The target is a glyoxalase-like domain-containing protein from Pseudomonadota. Its binding site spans several strands, adjoining loops and a stretch of helix, and the binder is a nanobody (VHH).

Target sequence: MSHLPTPGAVIYAKDLSKLSCFYEQVLLPAATHANDDYTILELPHFHLVIHAIPAQIARTFEISVPPQLRSDTAIKLMLPVASISKARGVAASLGGKVDAENYEWEFQHCRICDGYDPEGNVIQLREHLSR

Starting nanobody: QVQLAESGGGLVQAGGSLRLSCAASGRTGSPSEMGWFRQAPGKERDFVAGIFLPLGTSYYADSVKGRFTITRDNYKNTLYLQMDSLKPEDTAVYYCKGTIYDYGEISKDDVWGQGTLVTVSS

All structures and outcomes are in silico predictions, based on a model's assessment of the interface rather than on measurement. Numbering runs sequentially along each chain, not by an antibody scheme. Every replacement is made in the binder, and each variant is built on and compared with the current lead, initially the starting nanobody.

## Variant 1

Problem: Binder Tyr103, in CDR3, packs against target Val10, Tyr38, Val49 and His51, and hydrogen-bonds to His51. What does Tyr103Leu do?

Solution: The variant ranks far worse and is dropped. The model cannot place it with confidence. Leucine is shorter and has no hydroxyl, so it probably can neither span this patch nor bond to the histidine.

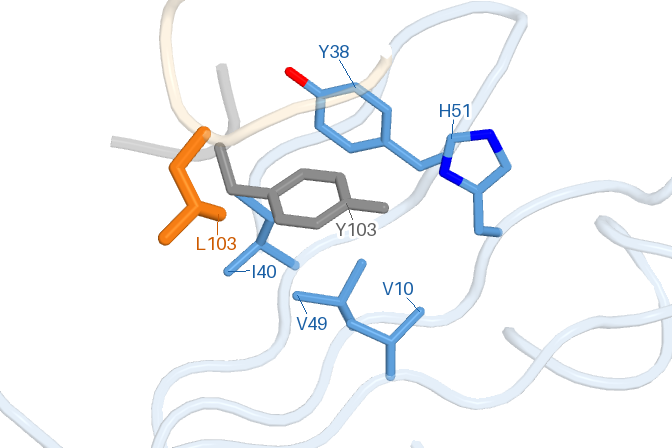
Tyr103Leu laid onto the earlier design's pose near target Val10, Tyr38, Val49 and His51, with the old side chain gray, the new one orange and target residues blue. The close-ups each come from a single predicted structure, whose polar contacts are dashed; the discussion ignores those that don't recur across predictions.

## Variant 2

Problem: Binder Leu55, in CDR2, rests on target Ile53. How does Leu55Phe fare?

Solution: The ranking is essentially unchanged, so leucine stays. The ring touches target Tyr12 as well as Ile53, and binder Tyr103 reaches target Ile40, but the extra packing brings no predicted benefit.

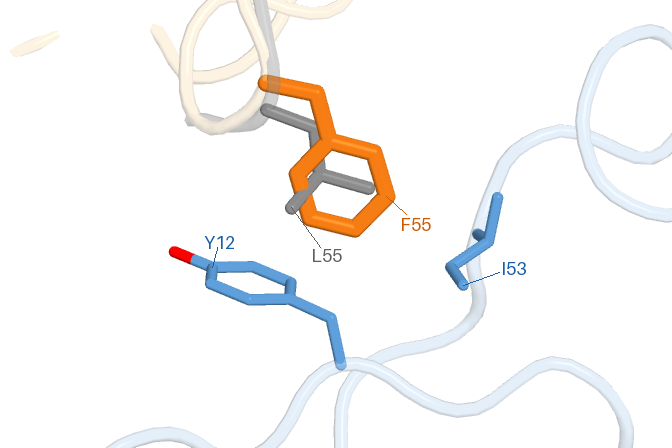
Leu55Phe beside target Tyr12 and Ile53.

## Variant 3

Problem: Binder Ile106, in CDR3, lies against target His33. What follows from Ile106Tyr?

Solution: The modelled interface improves, and this becomes the current lead. Tyr106 packs on target His33 and Ile40 and hydrogen-bonds to His33 and Glu42, while binder Tyr103 also gains contact with Ile40. A ring tipped with a hydroxyl seems well suited to a strand surface that mixes hydrophobic and polar groups.

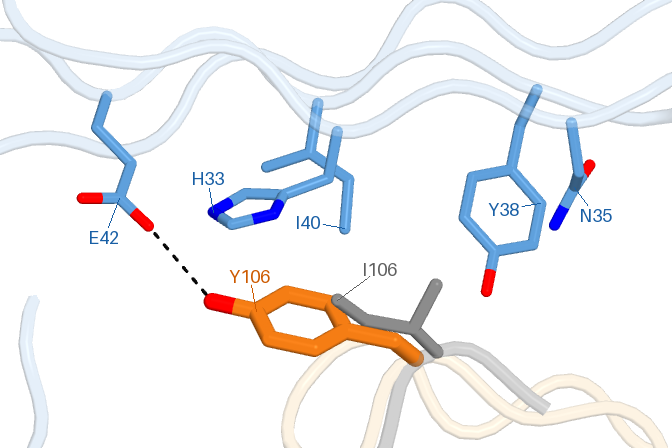
Ile106Tyr with target His33, Ile40 and Glu42.

## Variant 4

Problem: In CDR2, binder Phe52 touches target Tyr12, Ile53, Pro54 and Ile57, and binder Thr57 touches target Ile57. What is the effect of Phe52Met + Thr57Trp?

Solution: The pair ranks lower and is discarded. Met52 keeps only target Tyr12 and Pro54, while Trp57 covers Tyr12, Ile53 and Ile57. Binder Pro54 leaves target Tyr12, binder Leu55 shifts from Ile53 to Tyr12, and binder Tyr106 loses its bond to target His33. The loop appears to repack less favorably, though either replacement could be responsible.

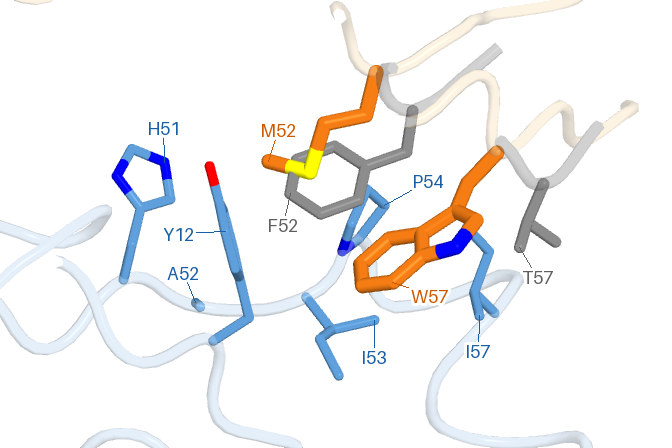
Phe52Met + Thr57Trp near target Tyr12, Ile53, Pro54 and Ile57.

## Variant 5

Problem: Binder Tyr59, in CDR2, contacts target Pro54, Gln56 and Ile57. In CDR3, Tyr101 contacts target Asp37, Tyr38 and His51, and Tyr106 engages target His33, Ile40 and Glu42. How does Tyr59Ile + Tyr101His + Tyr106Ile compare?

Solution: It ranks far lower, with no reliable binding mode, and the lead stands. Shrinking these tyrosines together probably weakens both loops' hold, but their shares cannot be separated.

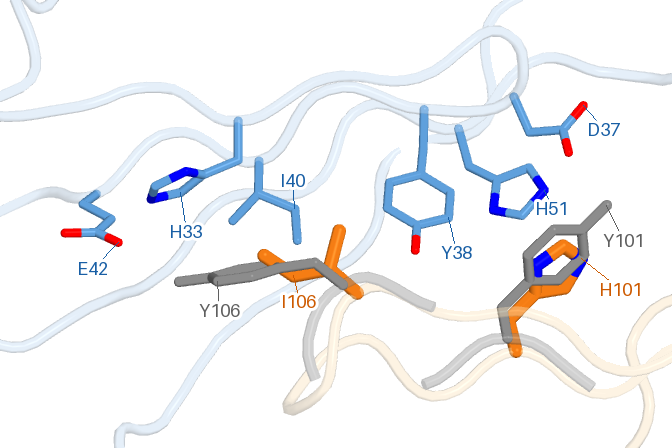
Tyr106Ile and Tyr101His with target His33, Asp37, Tyr38, Glu42 and His51.

## Variant 6

Problem: Binder Phe52 sits among target Tyr12, Ile53, Pro54 and Ile57. What happens with Phe52Tyr, which adds a hydroxyl?

Solution: This is predicted to destabilize the complex severely, and phenylalanine stays. No dependable pose emerges. The largely hydrophobic pocket may offer the hydroxyl neither room nor a hydrogen-bond partner.

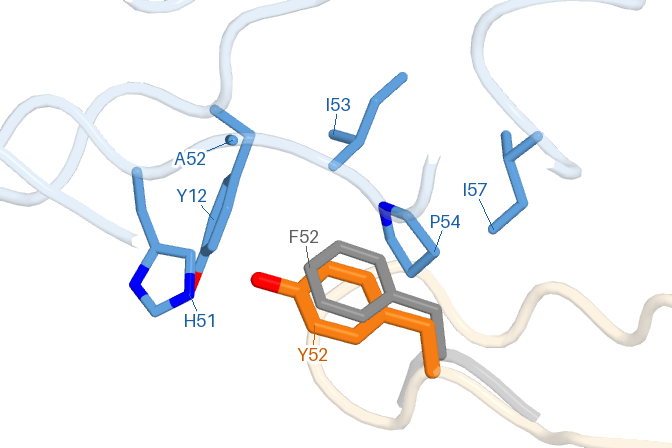
Phe52Tyr among target Tyr12, Ile53, Pro54 and Ile57.

## Variant 7

Problem: Binder Tyr101 packs against target Asp37, Tyr38 and His51. What does Tyr101Gln change?

Solution: The modelled interface deteriorates sharply, so tyrosine is retained. Glutamine still touches target Tyr38 and His51 but misses Asp37, and binder Tyr106 loses its bond to target His33. A broad, rigid ring likely supports CDR3 here better than a flexible amide.

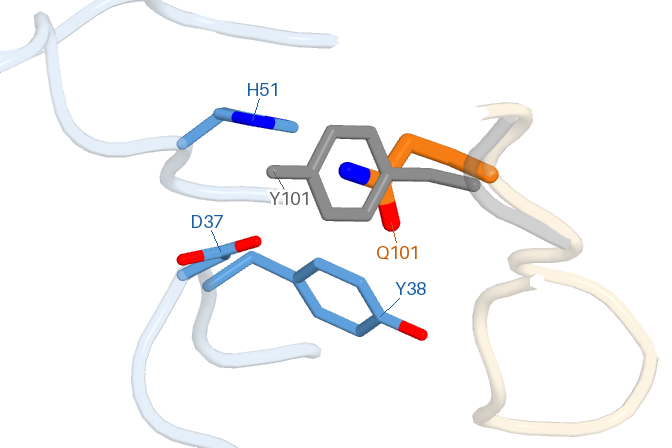
Tyr101Gln beside target Asp37, Tyr38 and His51.

## Variant 8

Problem: Binder Thr57 touches target Ile57. In CDR3, Thr99 has no lasting target contact and Lys108 forms a salt bridge with target Asp37. How does Thr57Leu + Thr99Ile + Lys108Arg rank?

Solution: It ranks higher, and all three replacements enter the current lead. Leu57 packs on target Ile57, Ile99 remains away from the target, Arg108 keeps the salt bridge, and binder Leu55 gains target Tyr12. Leucine may suit the hydrophobic helix surface, and arginine may hold the carboxylate better, but no replacement is isolated.

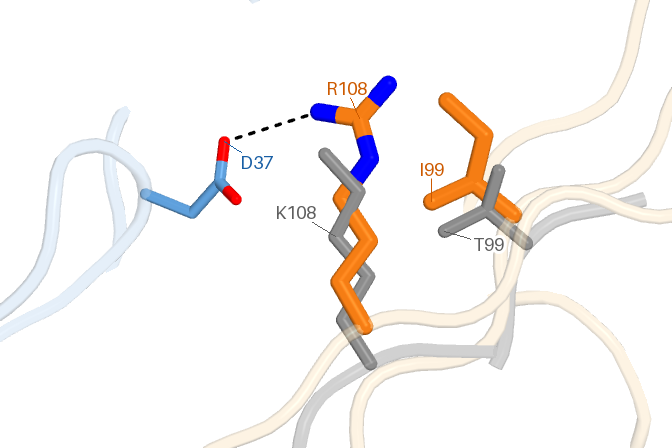
Lys108Arg and Thr99Ile, with target Asp37.

## Variant 9

Problem: Binder Glu33, in CDR1, only grazes target His51 and Pro54. What comes of Glu33Val?

Solution: The variant ranks about level with the lead and is not adopted. Valine makes no persistent target contact. Hydrogen bonds from binder Tyr101 to target Asp37 and from binder Tyr106 to target Glu42 register as gains, without lifting the rank. The glutamate appears dispensable.

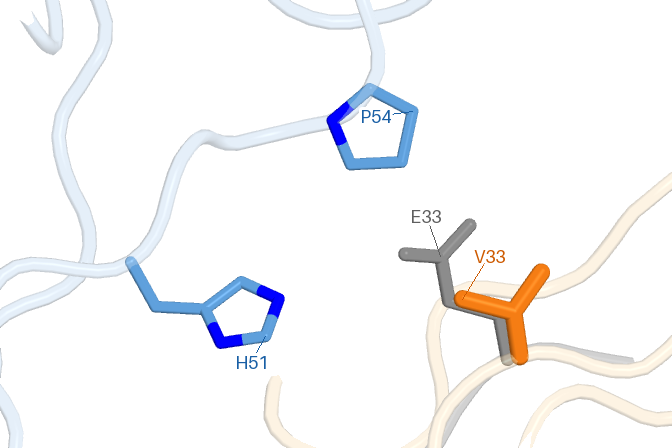
Glu33Val near target His51 and Pro54.

## Variant 10

Problem: Binder Ser32, also in CDR1, has no regular contact with the target. What does Ser32Gly do?

Solution: The modelled interface holds steady, and serine stays. Glycine is likewise out of contact, which probably explains the indifference. The bond from binder Tyr106 to target Glu42 shows up here too.

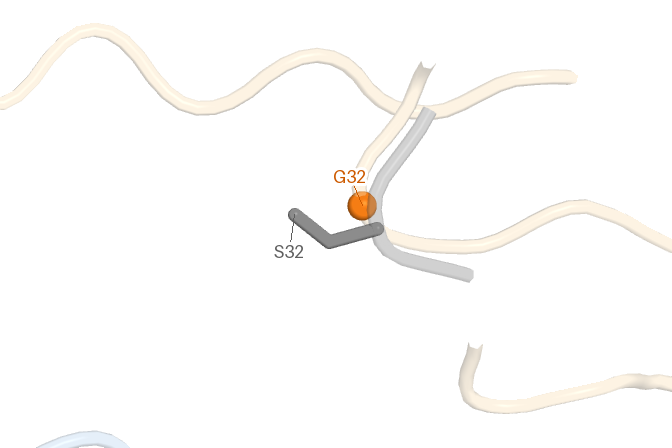
Ser32Gly, with no target residue close enough to be drawn.

## Variant 11

Problem: Binder Pro54, in CDR2, leans on target Tyr12. How does Pro54Asp fare?

Solution: It ranks much the same, leaving the lead in place. Aspartate keeps the packing and adds a hydrogen bond to target Tyr12, and binder Tyr106 again bonds to target Glu42. The cost of shedding water from a carboxylate, or of losing proline's rigidity, may cancel the gain.

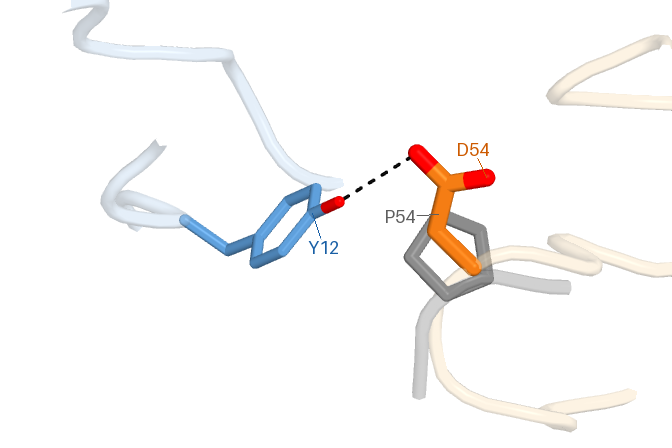
Pro54Asp beside target Tyr12.

## Variant 12

Problem: Binder Glu33 brushes target His51 and Pro54, while Asp110, in CDR3, makes no sustained target contact. What is the effect of Glu33Val + Asp110Glu?

Solution: The pair is predicted to stabilize the complex and becomes the current lead. Neither new side chain holds on to the target. Elsewhere, binder Tyr101 bonds to target Asp37, Tyr106 bonds to target Glu42, Arg108 adds packing on Asp37, and Leu55 leaves target Ile53. Glu33Val alone was neutral and showed the same hydrogen bonds, which points to Asp110Glu or the combination. An indirect effect on CDR3's shape is possible, but the contacts do not settle it.

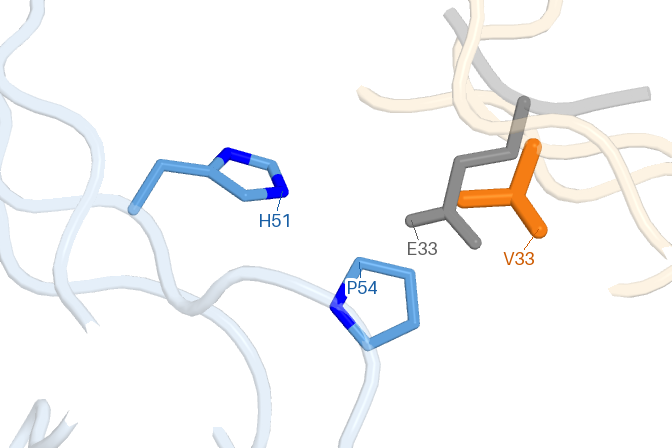
Glu33Val near target His51 and Pro54.

## Variant 13

Problem: Binder Leu55 touches target Tyr12, Tyr59 lies on target Pro54, Gln56 and Ile57, and Tyr106 engages target His33, Ile40 and Glu42. What follows from Leu55Glu + Tyr59Phe + Tyr106Ile?

Solution: The variant ranks far worse and is set aside, with no trustworthy pose. It puts a charge by a hydrophobic patch, removes a hydroxyl near the helix and undoes a favorable replacement at 106. Any of these could contribute.

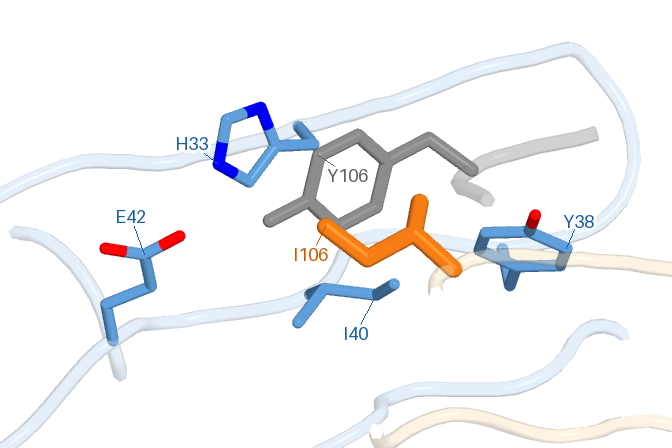
Tyr106Ile with target His33, Tyr38, Ile40 and Glu42.

## Variant 14

Problem: Binder Tyr59 covers target Pro54, Gln56 and Ile57, and Tyr106 spans target His33, Ile40 and Glu42. How does Tyr59Leu + Tyr106Ala compare?

Solution: The modelled interface deteriorates greatly, and both tyrosines stay. Leu59 keeps only target Gln56, and Ala106 scarcely reaches target Tyr38. Binder Leu55 regains target Ile53, but CDR3 loses the bond from Tyr101 to target Asp37, the backbone bond from Asp102 to target Tyr38 and the packing of Tyr103 on target Ile40. The smaller side chains together seem to loosen their neighbors too.

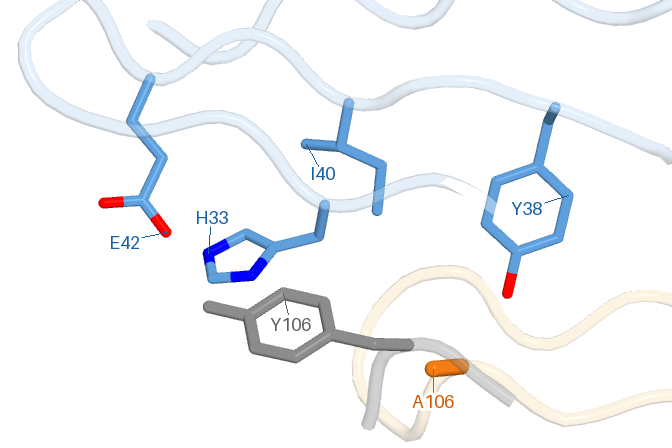
Tyr106Ala with target His33, Tyr38, Ile40 and Glu42.

## Variant 15

Problem: Binder Tyr106 packs on target His33 and Ile40 and bonds to His33 and Glu42. What does Tyr106Asn do by itself?

Solution: It ranks worse and is not kept. Asparagine bonds to target Tyr38 instead. Binder Asp102 loses its backbone bond to Tyr38 and binder Tyr103 loses target Ile40, although Leu55 regains target Ile53. Polarity alone appears insufficient without the ring's reach and surface.

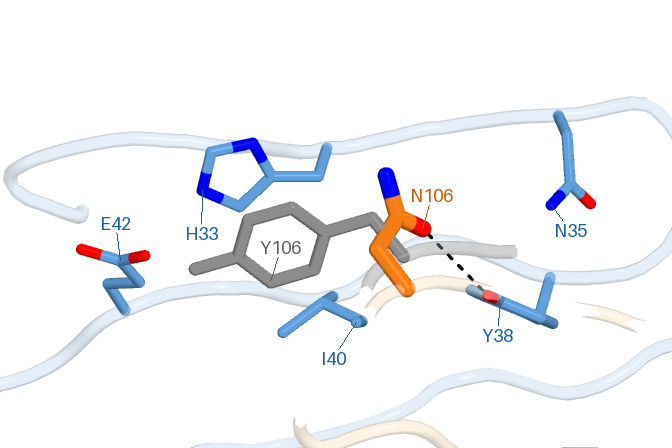
Tyr106Asn with target His33, Tyr38, Ile40 and Glu42.

## Variant 16

Problem: Binder Tyr106 meets target His33, Ile40 and Glu42, and the backbone of neighboring Ser107 hydrogen-bonds to target Tyr38. What happens with Tyr106Met + Ser107Tyr?

Solution: A large destabilization of the complex is predicted, so the lead is unchanged. Met106 packs on target His33, Tyr38 and Ile40 without hydrogen bonds, and Tyr107 only skims Tyr38. Binder Asp102 loses its backbone bond, Tyr103 its contact with target Ile40, and Arg108 its packing on target Asp37, while Leu55 regains target Ile53. The missing hydroxyl at 106, the bulk at 107, or both may displace the loop.

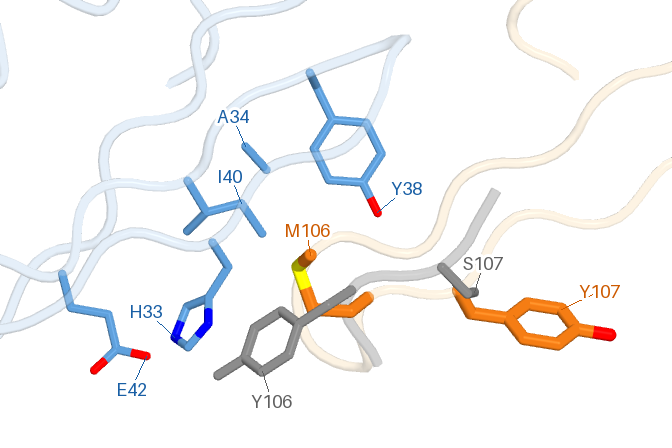
Tyr106Met + Ser107Tyr near target His33, Tyr38, Ile40 and Glu42.

## Variant 17

Problem: Binder Phe52 contacts target Tyr12, His51, Ile53 and Pro54, binder Leu57 contacts target Ile57, and binder Tyr59 contacts target Pro54, Gln56 and Ile57. How does Phe52Leu + Leu57Ile + Tyr59Phe rank?

Solution: Far lower, and it is discarded. The model finds no convincing placement. Each replacement looks conservative, yet together they remove a ring, move a branch and delete a hydroxyl, which may spoil the fit of CDR2.

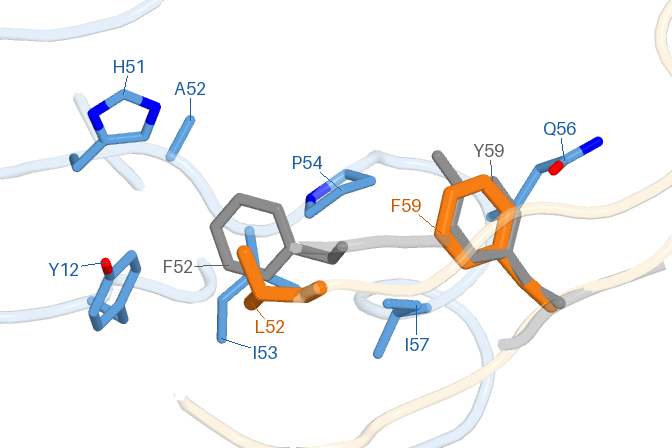
Phe52Leu and Tyr59Phe near target Tyr12, Ile53, Pro54, Gln56 and Ile57.

## The final design

Variant 12 is the best overall, carrying Glu33Val + Thr57Leu + Thr99Ile + Ile106Tyr + Lys108Arg + Asp110Glu. It ranks far better than the starting nanobody, and its interface is predicted with confidence.

Final sequence: QVQLAESGGGLVQAGGSLRLSCAASGRTGSPSVMGWFRQAPGKERDFVAGIFLPLGLSYYADSVKGRFTITRDNYKNTLYLQMDSLKPEDTAVYYCKGIIYDYGEYSRDEVWGQGTLVTVSS

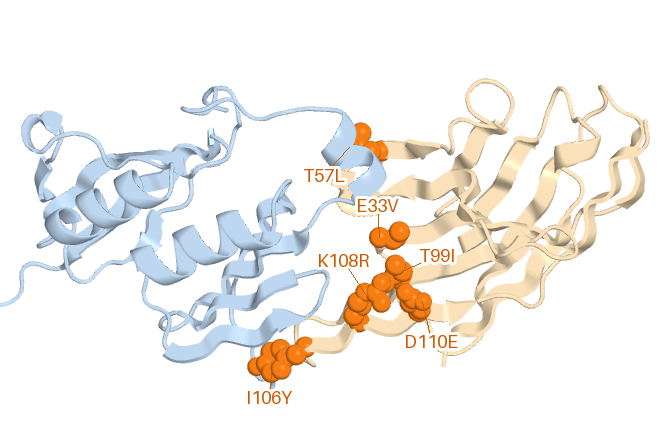
The final complex, with the target pale blue, the binder pale orange and side chains that differ from the start as orange spheres.

## What this target wants

The predictions favor tyrosines at binder positions 101, 103 and 106, where ring packing combines with hydrogen bonds to target Asp37, His51, and His33 and Glu42, respectively. Around them, the backbones of binder Asp102 and Ser107 bond to target Tyr38, and a positive side chain at 108 pairs with target Asp37.

In CDR2, the predictions favor phenylalanine at 52, against target Tyr12, Ile53 and Pro54. Binder Leu57 and Tyr59 cover the target helix, helped by framework Phe47 on target Gln56, though the evidence for 57 and 59 comes only from combined replacements. Binder positions 32, 33, 54 and 55 tolerate the single replacements tried, and added contacts there do not by themselves raise the rank.

The modelled results argue against smaller or nonaromatic substitutes for the CDR3 tyrosines, a hydroxyl at 52 and, less certainly, bulk at 107 or replacement of Tyr59.